Substitutions in a minibinder against a DUF7768 domain-containing protein

The target was a DUF7768 domain-containing protein from Actinomycetes.

Target sequence: MVDDRKLIIYTAQSKHFFYCRDAVCEFVFHMGAVPLNPFRVFDYFLSDRVSRDVVRDGNRRIIEASDEVWVFGQELADGVILEIALATRLAKPLRYFSIGARAADIGPIPPGQLTVEDEVLMMSGLDEPQIRQHIVEQSTETIISAMGRARELSGI

Starting binder sequence: MTALEMLEALLGREEAREILRRLKKAMGREPDEEDLQVIVRGIAELLGAEEILAELEEFIRRARAQ

Backbone model:
């Protein structure tokens, strides 16, 4: 019997760090939990054999099945911010970590030190201080709405 | 052939530079040869070169069994 029942962790990371997926999973195992990494579950968007929106919808269902969401990368991608907003709506605990090619490069990041990719700034029209405030205050839904993507949070 | 040369051969110089820029920024240090090998393996898996690697491993295994 597993007395502490290992937690299932959805590992949110930018597609730009696809190749770090095993270091992320290794880190989660070292932390005593079980990783569900979208780039291991579905590879890189299932090699576009279906639309990327279908794959992203699958990731949302995997988040629902997970115990917690851990975010990897100081610079957040739009898809990762959406997953943070989903996790918040689903009352899933959130933790934030750096990302790197080896598990030893991964460590915790205070939410106040997070940034976003340029695409988020362009799409939302928000500046970095506004983005950071929403992350710290756990109001990332506002960032999603500013990007015109509020519908992607529907049905939670 | 270095891991950097392999990465450039797989993706072109411009894309390789961008990947390295992102990784350097994320780690706060210059990527070393081991880091580059991680990148090359991940990109090779993305591009479907895994079958070539599996064939090489099988060839080596058979050669050792001799």
């Amino acid at each position: 019997m597993v007395d502490d029942r290992k937690l299932i962790i959805y590992t949110a990371q930018s597609k730009h760090f696809f190749y770090c997926r095993d270091a992320v999973c290794e880190f989660v195992f070292h932390m005593g939990a079980v990783p569900l990494n979208p780039f291991r579950v579905f590879d890189y968007f299932l090699s576009d054999r279906v639309s990327r929106d279908v794959v992203r919808d699958g990731n949302r269902r995997i988040i629902e099945a997970s115990d917690e969401v851990w975010v990897f990368g100081q610079e957040l991608a739009d898809g990762v911010i959406l997953e943070i907003a989903l996790a918040t709506r689903l009352a899933k605990p959130l933790r934030y970590f750096s990302i790197g090619a080896r598990a030893a490069d991964i460590g915790p990041i205070p939410p106040g030190q997070l940034t976003v990719e340029d695409e988020v700034l362009m799409m939302s029209g928000l500046d970095e201080p506004q983005i950071r405030q929403h992350i710290v205050e756990q109001s990332t839904e506002t960032i999603i709405s500013a990007m015109g993507r509020a519908r992607e949070l529907s049905g939670i | 052939m270095t891991a950097l040369e392999m990465l450039e051969a797989l993706l072109g110089r411009e894309e390789a530079r961008e990947i390295l820029r992102r990784l350097k920024k994320a780690m706060g240090r210059e990527p070393d040869e081991e880091d580059l090998q991680v990148i090359v393996r991940g990109i090779a898996e993305l591009l479907g070169a895994e079958e070539i690697l599996a064939e090489l491993e099988e060839f080596i295994r058979r050669a050792r069994a001799q």

All structures and changes in binding described here were predicted by computation, and none was measured.

The first variant combined Arg22Thr and Asp35Tyr, and was predicted to bind far worse than the starting design. Binder Arg22, in helix 2, had rested against target His16 and Phe17 and formed a salt bridge with target Glu117. Binder Asp35, in helix 3, had touched target Ala101 and paired with target Arg102, close to the like charge of target Asp105. The variant could not be placed reliably on the target, so its contacts were unknown, and the loss could not be assigned to either substitution alone.

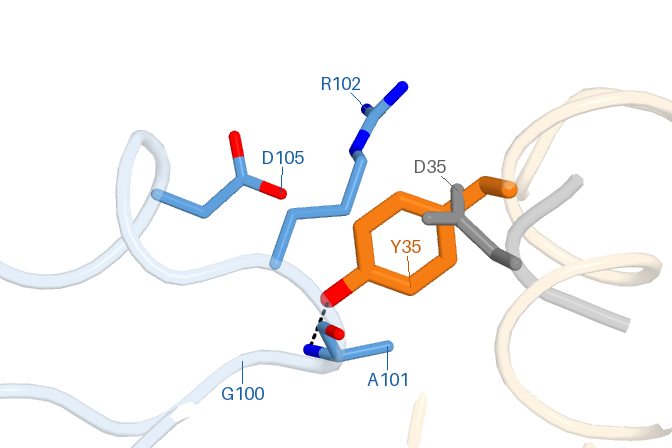
Asp35Tyr, with the old side chain in gray, the new one in orange, and target Gly100, Ala101, Arg102 and Asp105 in blue. In every panel, a dashed line is a polar contact in that particular model; only those that persist from model to model count as bonds in the text.

With Met27Gln, the binder was expected to hold the target more avidly than the starting design did. In helix 2, the methionine had lain against target Gly100 and Asp105. Glutamine kept the Gly100 contact and added a hydrogen bond to the backbone of target Ala101. An amide plausibly suited this loop's accessible backbone, although the gain could also have come from removing the methionine. This variant became the best design so far.

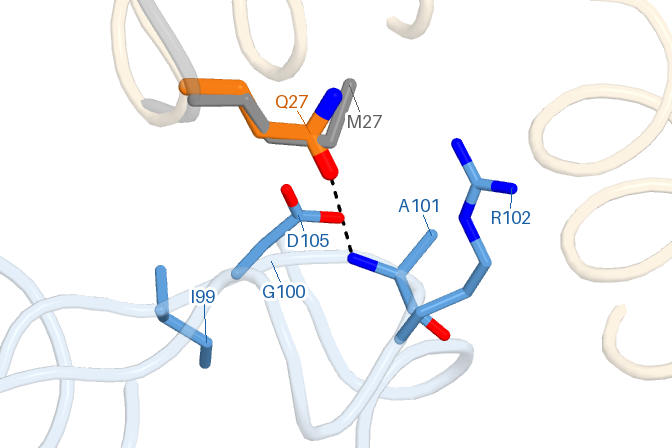
Met27Gln beside target Ile99, Gly100, Ala101, Arg102 and Asp105.

Asp35Val was unfavorable for predicted binding and was not kept. Valine touched target Ala101 and Arg102 but could not replace the aspartate's salt bridge to that arginine. Nearby, binder Leu23 traded target Gly100 and Ala101 for Phe17, and binder Gln27 gained contact with target Asp105. The result suggested that pairing with Arg102 was worth more than relief from any repulsion by Asp105.

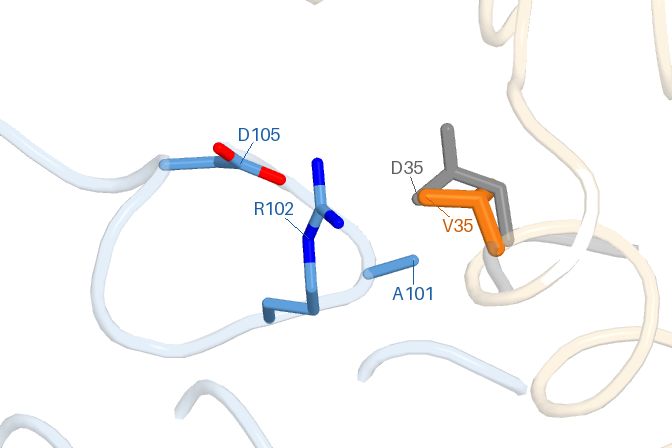
Asp35Val with target Ala101, Arg102 and Asp105.

Given Arg22Phe and Asp35Leu together, the binder was predicted to bind far worse than the best design so far. Both substitutions replaced a charged residue with a hydrophobic one, removing the arginine that lay on target His16 and Phe17 and the aspartate that paired with target Arg102. No dependable model of the complex emerged. Losing the aspartate probably contributed, as the valine variant suggested, but the phenylalanine's share was unknown.

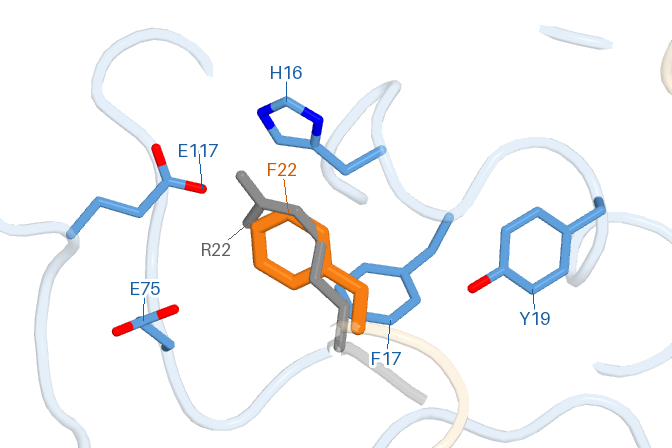
Arg22Phe with target His16, Phe17, Tyr19, Glu75 and Glu117.

With Val38Trp and Ile43Ala, both in helix 3, the modelled binder held the target less avidly, and neither substitution was kept. Valine had touched target Ala101, whereas the much larger tryptophan lay against Arg102. Isoleucine had touched target Phe18, whereas alanine met Tyr19. Binder Leu11 and Ile39 gained contacts with target Tyr19 and Ala101, respectively, while binder Leu46 lost target Tyr44. Added bulk at one position and reduced bulk at the other may have shifted the helix, but their effects were not separated.

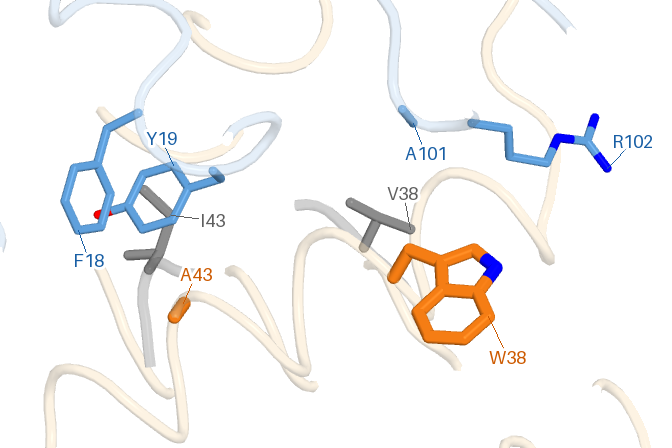
Val38Trp and Ile43Ala with target Phe18, Tyr19, Ala101 and Arg102.

Asp32Pro was computed to be strongly unfavorable for binding. The aspartate, in the loop before helix 3, had formed a salt bridge with target Arg102, while proline made no lasting contact with the target. Binder Glu34 also lost its salt bridge to Arg102, binder Arg29 no longer sat near that arginine, and binder Val38 left target Ala101. These wider changes suggested that proline, which restricts the backbone and lacks an amide hydrogen, had disturbed the loop and the start of the helix.

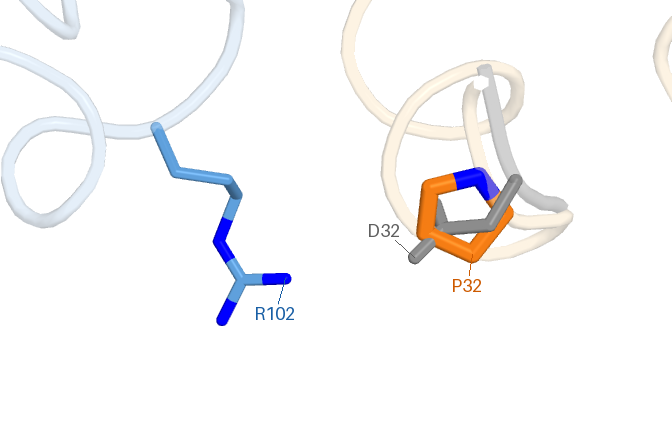
Asp32Pro beside target Arg102.

When the binder was given Leu46Phe, its predicted binding hardly differed from that of the best design so far. In this comparison the helix 3 leucine touched target Phe18, Tyr44 and Phe45. Phenylalanine kept Phe18 and Phe45 but lost Tyr44, and the backbone of binder Gly42 gained a hydrogen bond to target Arg21. The aromatic patch seemed to accept either hydrophobic side chain, and leucine stayed.

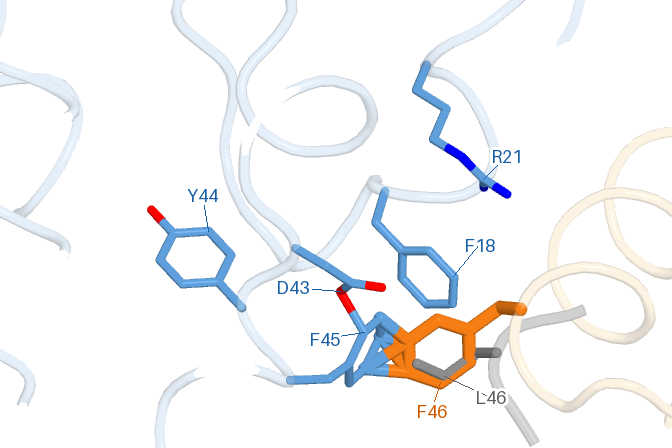
Leu46Phe with target Phe18, Arg21, Asp43, Tyr44 and Phe45.

With Asp32Pro and Asp35Leu, the binder was expected to bind much less avidly. Both aspartates had formed salt bridges with target Arg102, and the variant's position on the target was too uncertain to describe new contacts. Proline alone had already caused a large predicted loss, so this pair revealed little about leucine itself.

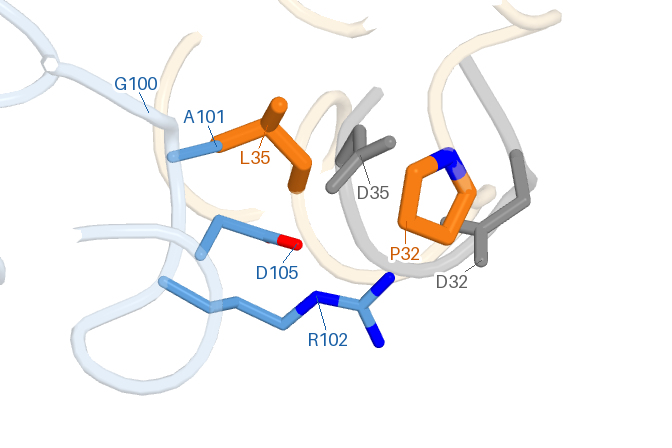
Asp32Pro and Asp35Leu laid onto the earlier design's pose, with target Gly100, Ala101, Arg102 and Asp105.

Ile43Tyr was favorable for predicted binding. From helix 3, isoleucine had reached only target Phe18, whereas tyrosine lay against both Phe18 and Tyr19. Its broad ring probably covered these neighboring aromatic residues more fully. Elsewhere, binder Gln27 gained contact with target Asp105, and binder Leu23 lost target Gly100. The variant, carrying Gln27 and Tyr43, became the best design so far.

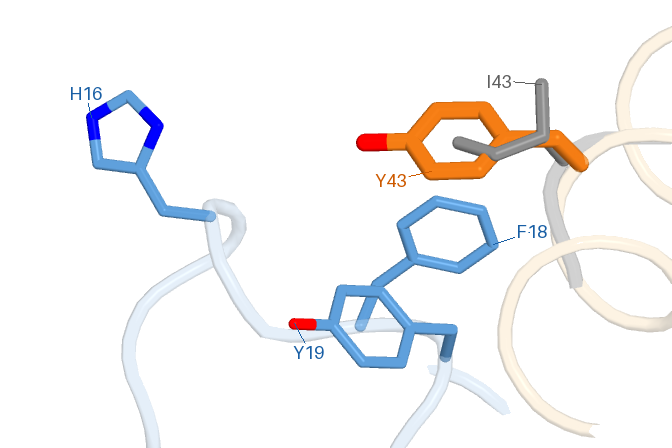
Ile43Tyr with target His16, Phe18 and Tyr19.

Given Gln27Ile, the binder was predicted to bind about as well as the best design so far. Isoleucine kept the contact with target Asp105 but lost both the contact with Gly100 and the hydrogen bond to the Ala101 backbone. That bond therefore appeared dispensable, and the contacts did not fully explain glutamine's earlier advantage over methionine. Glutamine was retained.

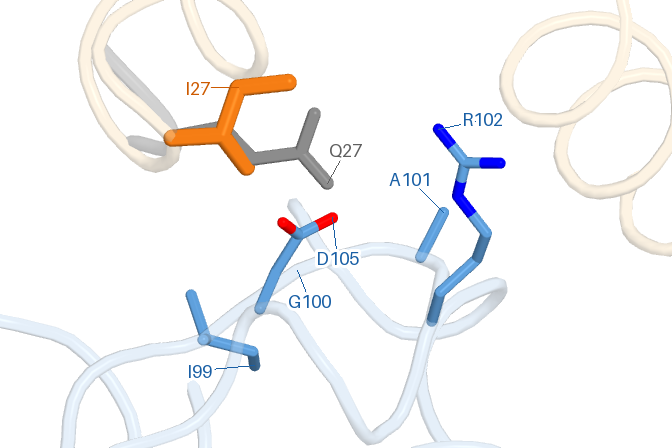
Gln27Ile beside target Ile99, Gly100, Ala101, Arg102 and Asp105.

With Ile39Leu and Glu45Ile, both in helix 3, the binder was expected to bind much as before. Leucine preserved the original isoleucine's contact with target Tyr19. At binder position 45, salt bridges to target Arg21 and Arg40 gave way to a glancing contact with Arg21. Those bridges may have contributed little, as is common when charges are also well solvated by water, though compensation by the leucine could not be excluded. The pair was not carried forward.

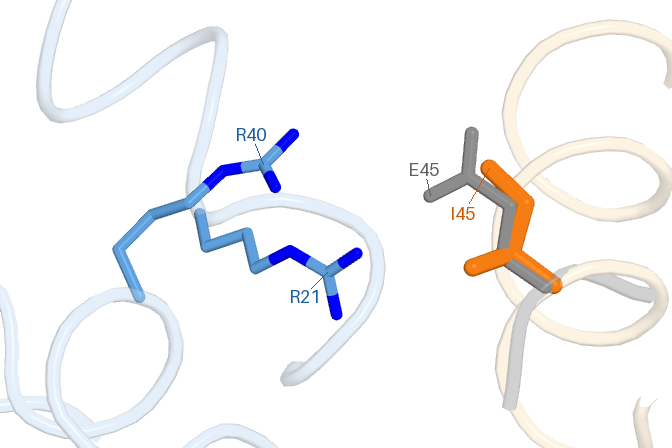
Glu45Ile with target Arg21 and Arg40.

Glu33Asp and Phe59Tyr together were computed to be favorable for binding. Neither binder position 33, in helix 3, nor position 59, in helix 4, made a persistent contact with the target before or after the change. The contacts thus did not explain the gain, and neither substitution could be credited alone. Both joined Gln27 and Tyr43 in the best design so far.

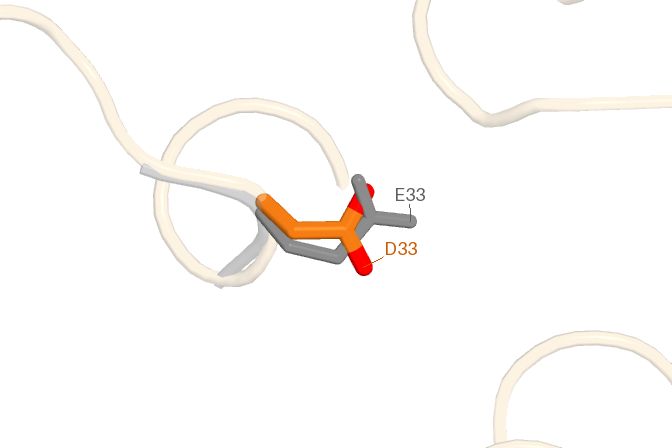
Glu33Asp, with no target residue near enough to be drawn.

When the binder was given Leu46Met, predicted binding stayed about the same. Methionine lay against target Phe18 and Tyr44 just as leucine had. As with phenylalanine, this suggested that the patch accepted hydrophobic side chains of differing shape. Leucine again remained.

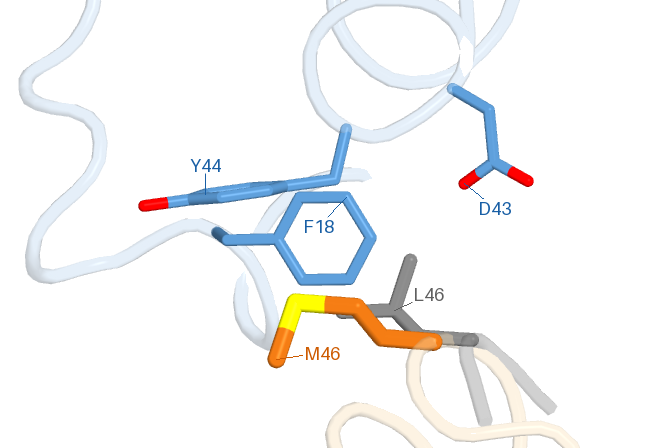
Leu46Met with target Phe18, Asp43 and Tyr44.

With Asp32Tyr, the modelled binder held the target about as well as before, and the substitution was not kept. Tyrosine rested against target Arg102 in place of the loop's salt bridge, while binder Glu34 lost its packing against that arginine. An aromatic ring can interact favorably with arginine, which may have offset the missing charge. The comparison implied that proline's cost at this position went beyond removing a salt bridge.

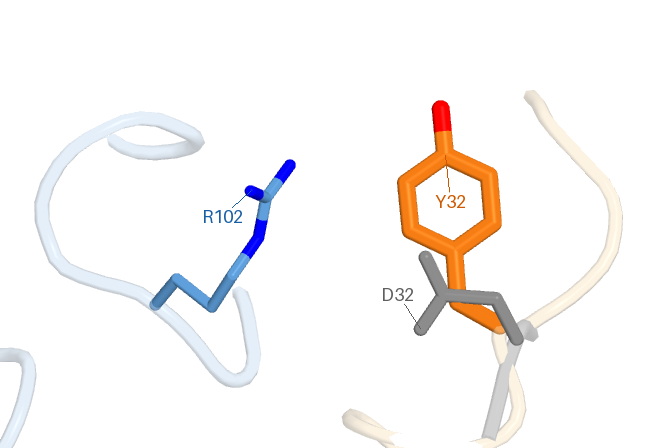
Asp32Tyr beside target Arg102.

Arg22Met was essentially neutral for predicted binding, and arginine stayed. Methionine preserved the contacts from helix 2 to target His16 and Phe17. The position therefore seemed to depend more on a long side chain lying against those rings than on a positive charge.

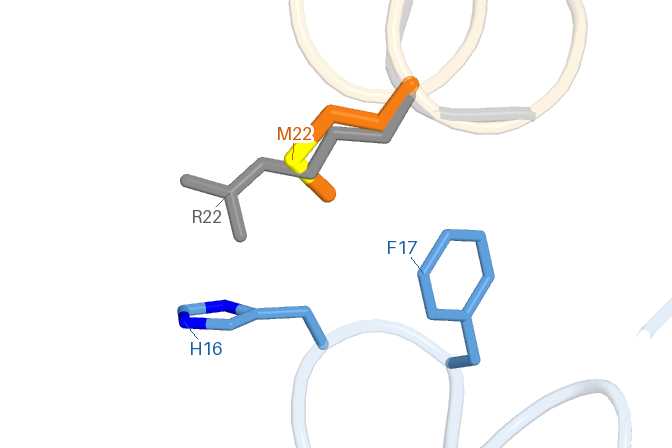
Arg22Met with target His16 and Phe17.

Given Asp35Tyr alone, the binder was predicted to bind far worse than the best design so far. Tyrosine touched target Gly100, Ala101 and Arg102, but the salt bridge to Arg102 was gone. Binder Ile19 and Leu23 both lost target Tyr19, and binder Gln27 lost target Gly100. Beyond removing the charge, the large ring may have pushed helix 2 away, which would fit the milder loss with valine. This substitution could also have accounted for much of the first variant's loss.

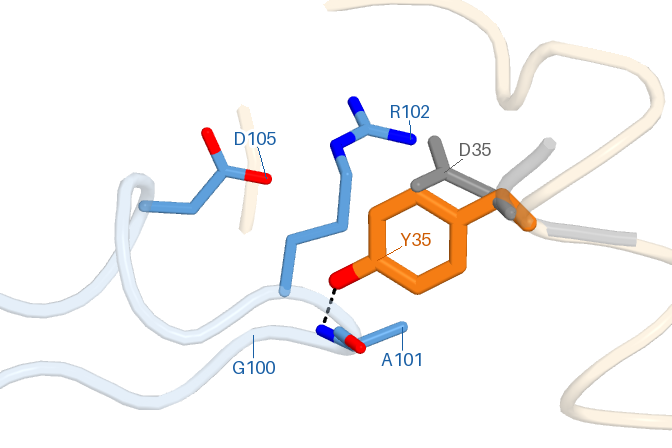
Asp35Tyr with target Gly100, Ala101, Arg102 and Asp105.

The best design overall carried Met27Gln, Glu33Asp, Ile43Tyr and Phe59Tyr. It was predicted to bind far better than the starting design, and its interface was modelled with confidence.

Final binder sequence: MTALEMLEALLGREEAREILRRLKKAQGREPDDEDLQVIVRGYAELLGAEEILAELEEYIRRARAQ

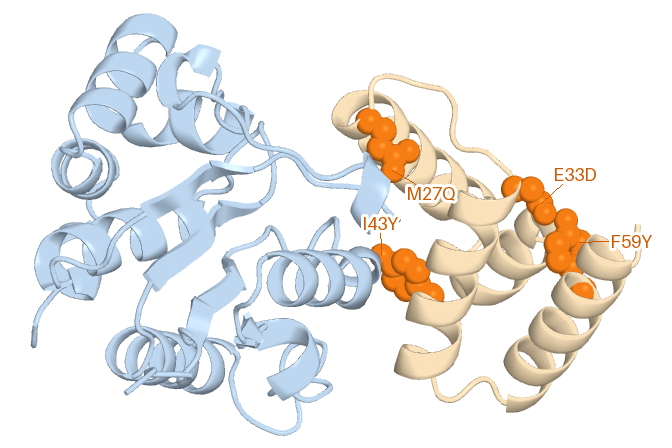
The whole final complex, with the target in pale blue, the binder in pale orange, and side chains that differ from the start as orange spheres.

Overall, the predictions favored a binder that surrounded target Arg102 with Asp32, Glu34 and Asp35 and covered the target's aromatic residues with hydrophobic side chains. The clearest preference was for the small, acidic aspartate at binder position 35, since every variant that replaced it fared worse. Position 32 accepted aspartate or tyrosine, and nearby position 27 favored glutamine over methionine, with isoleucine doing about as well as glutamine. On the aromatic side, binder position 43 favored a tyrosine spanning target Phe18 and Tyr19, alongside binder Ile19, Leu23 and Ile39 against Tyr19. Binder position 46 accepted leucine, methionine or phenylalanine, and position 22 accepted arginine or methionine. The salt bridges of binder Glu45 appeared replaceable, at least alongside Ile39Leu, while Asp33 and Tyr59 were favored as a pair without steady target contact. The predictions argued against hydrophobic or bulky residues at binder position 35, proline at 32, and the combination of tryptophan at 38 with alanine at 43.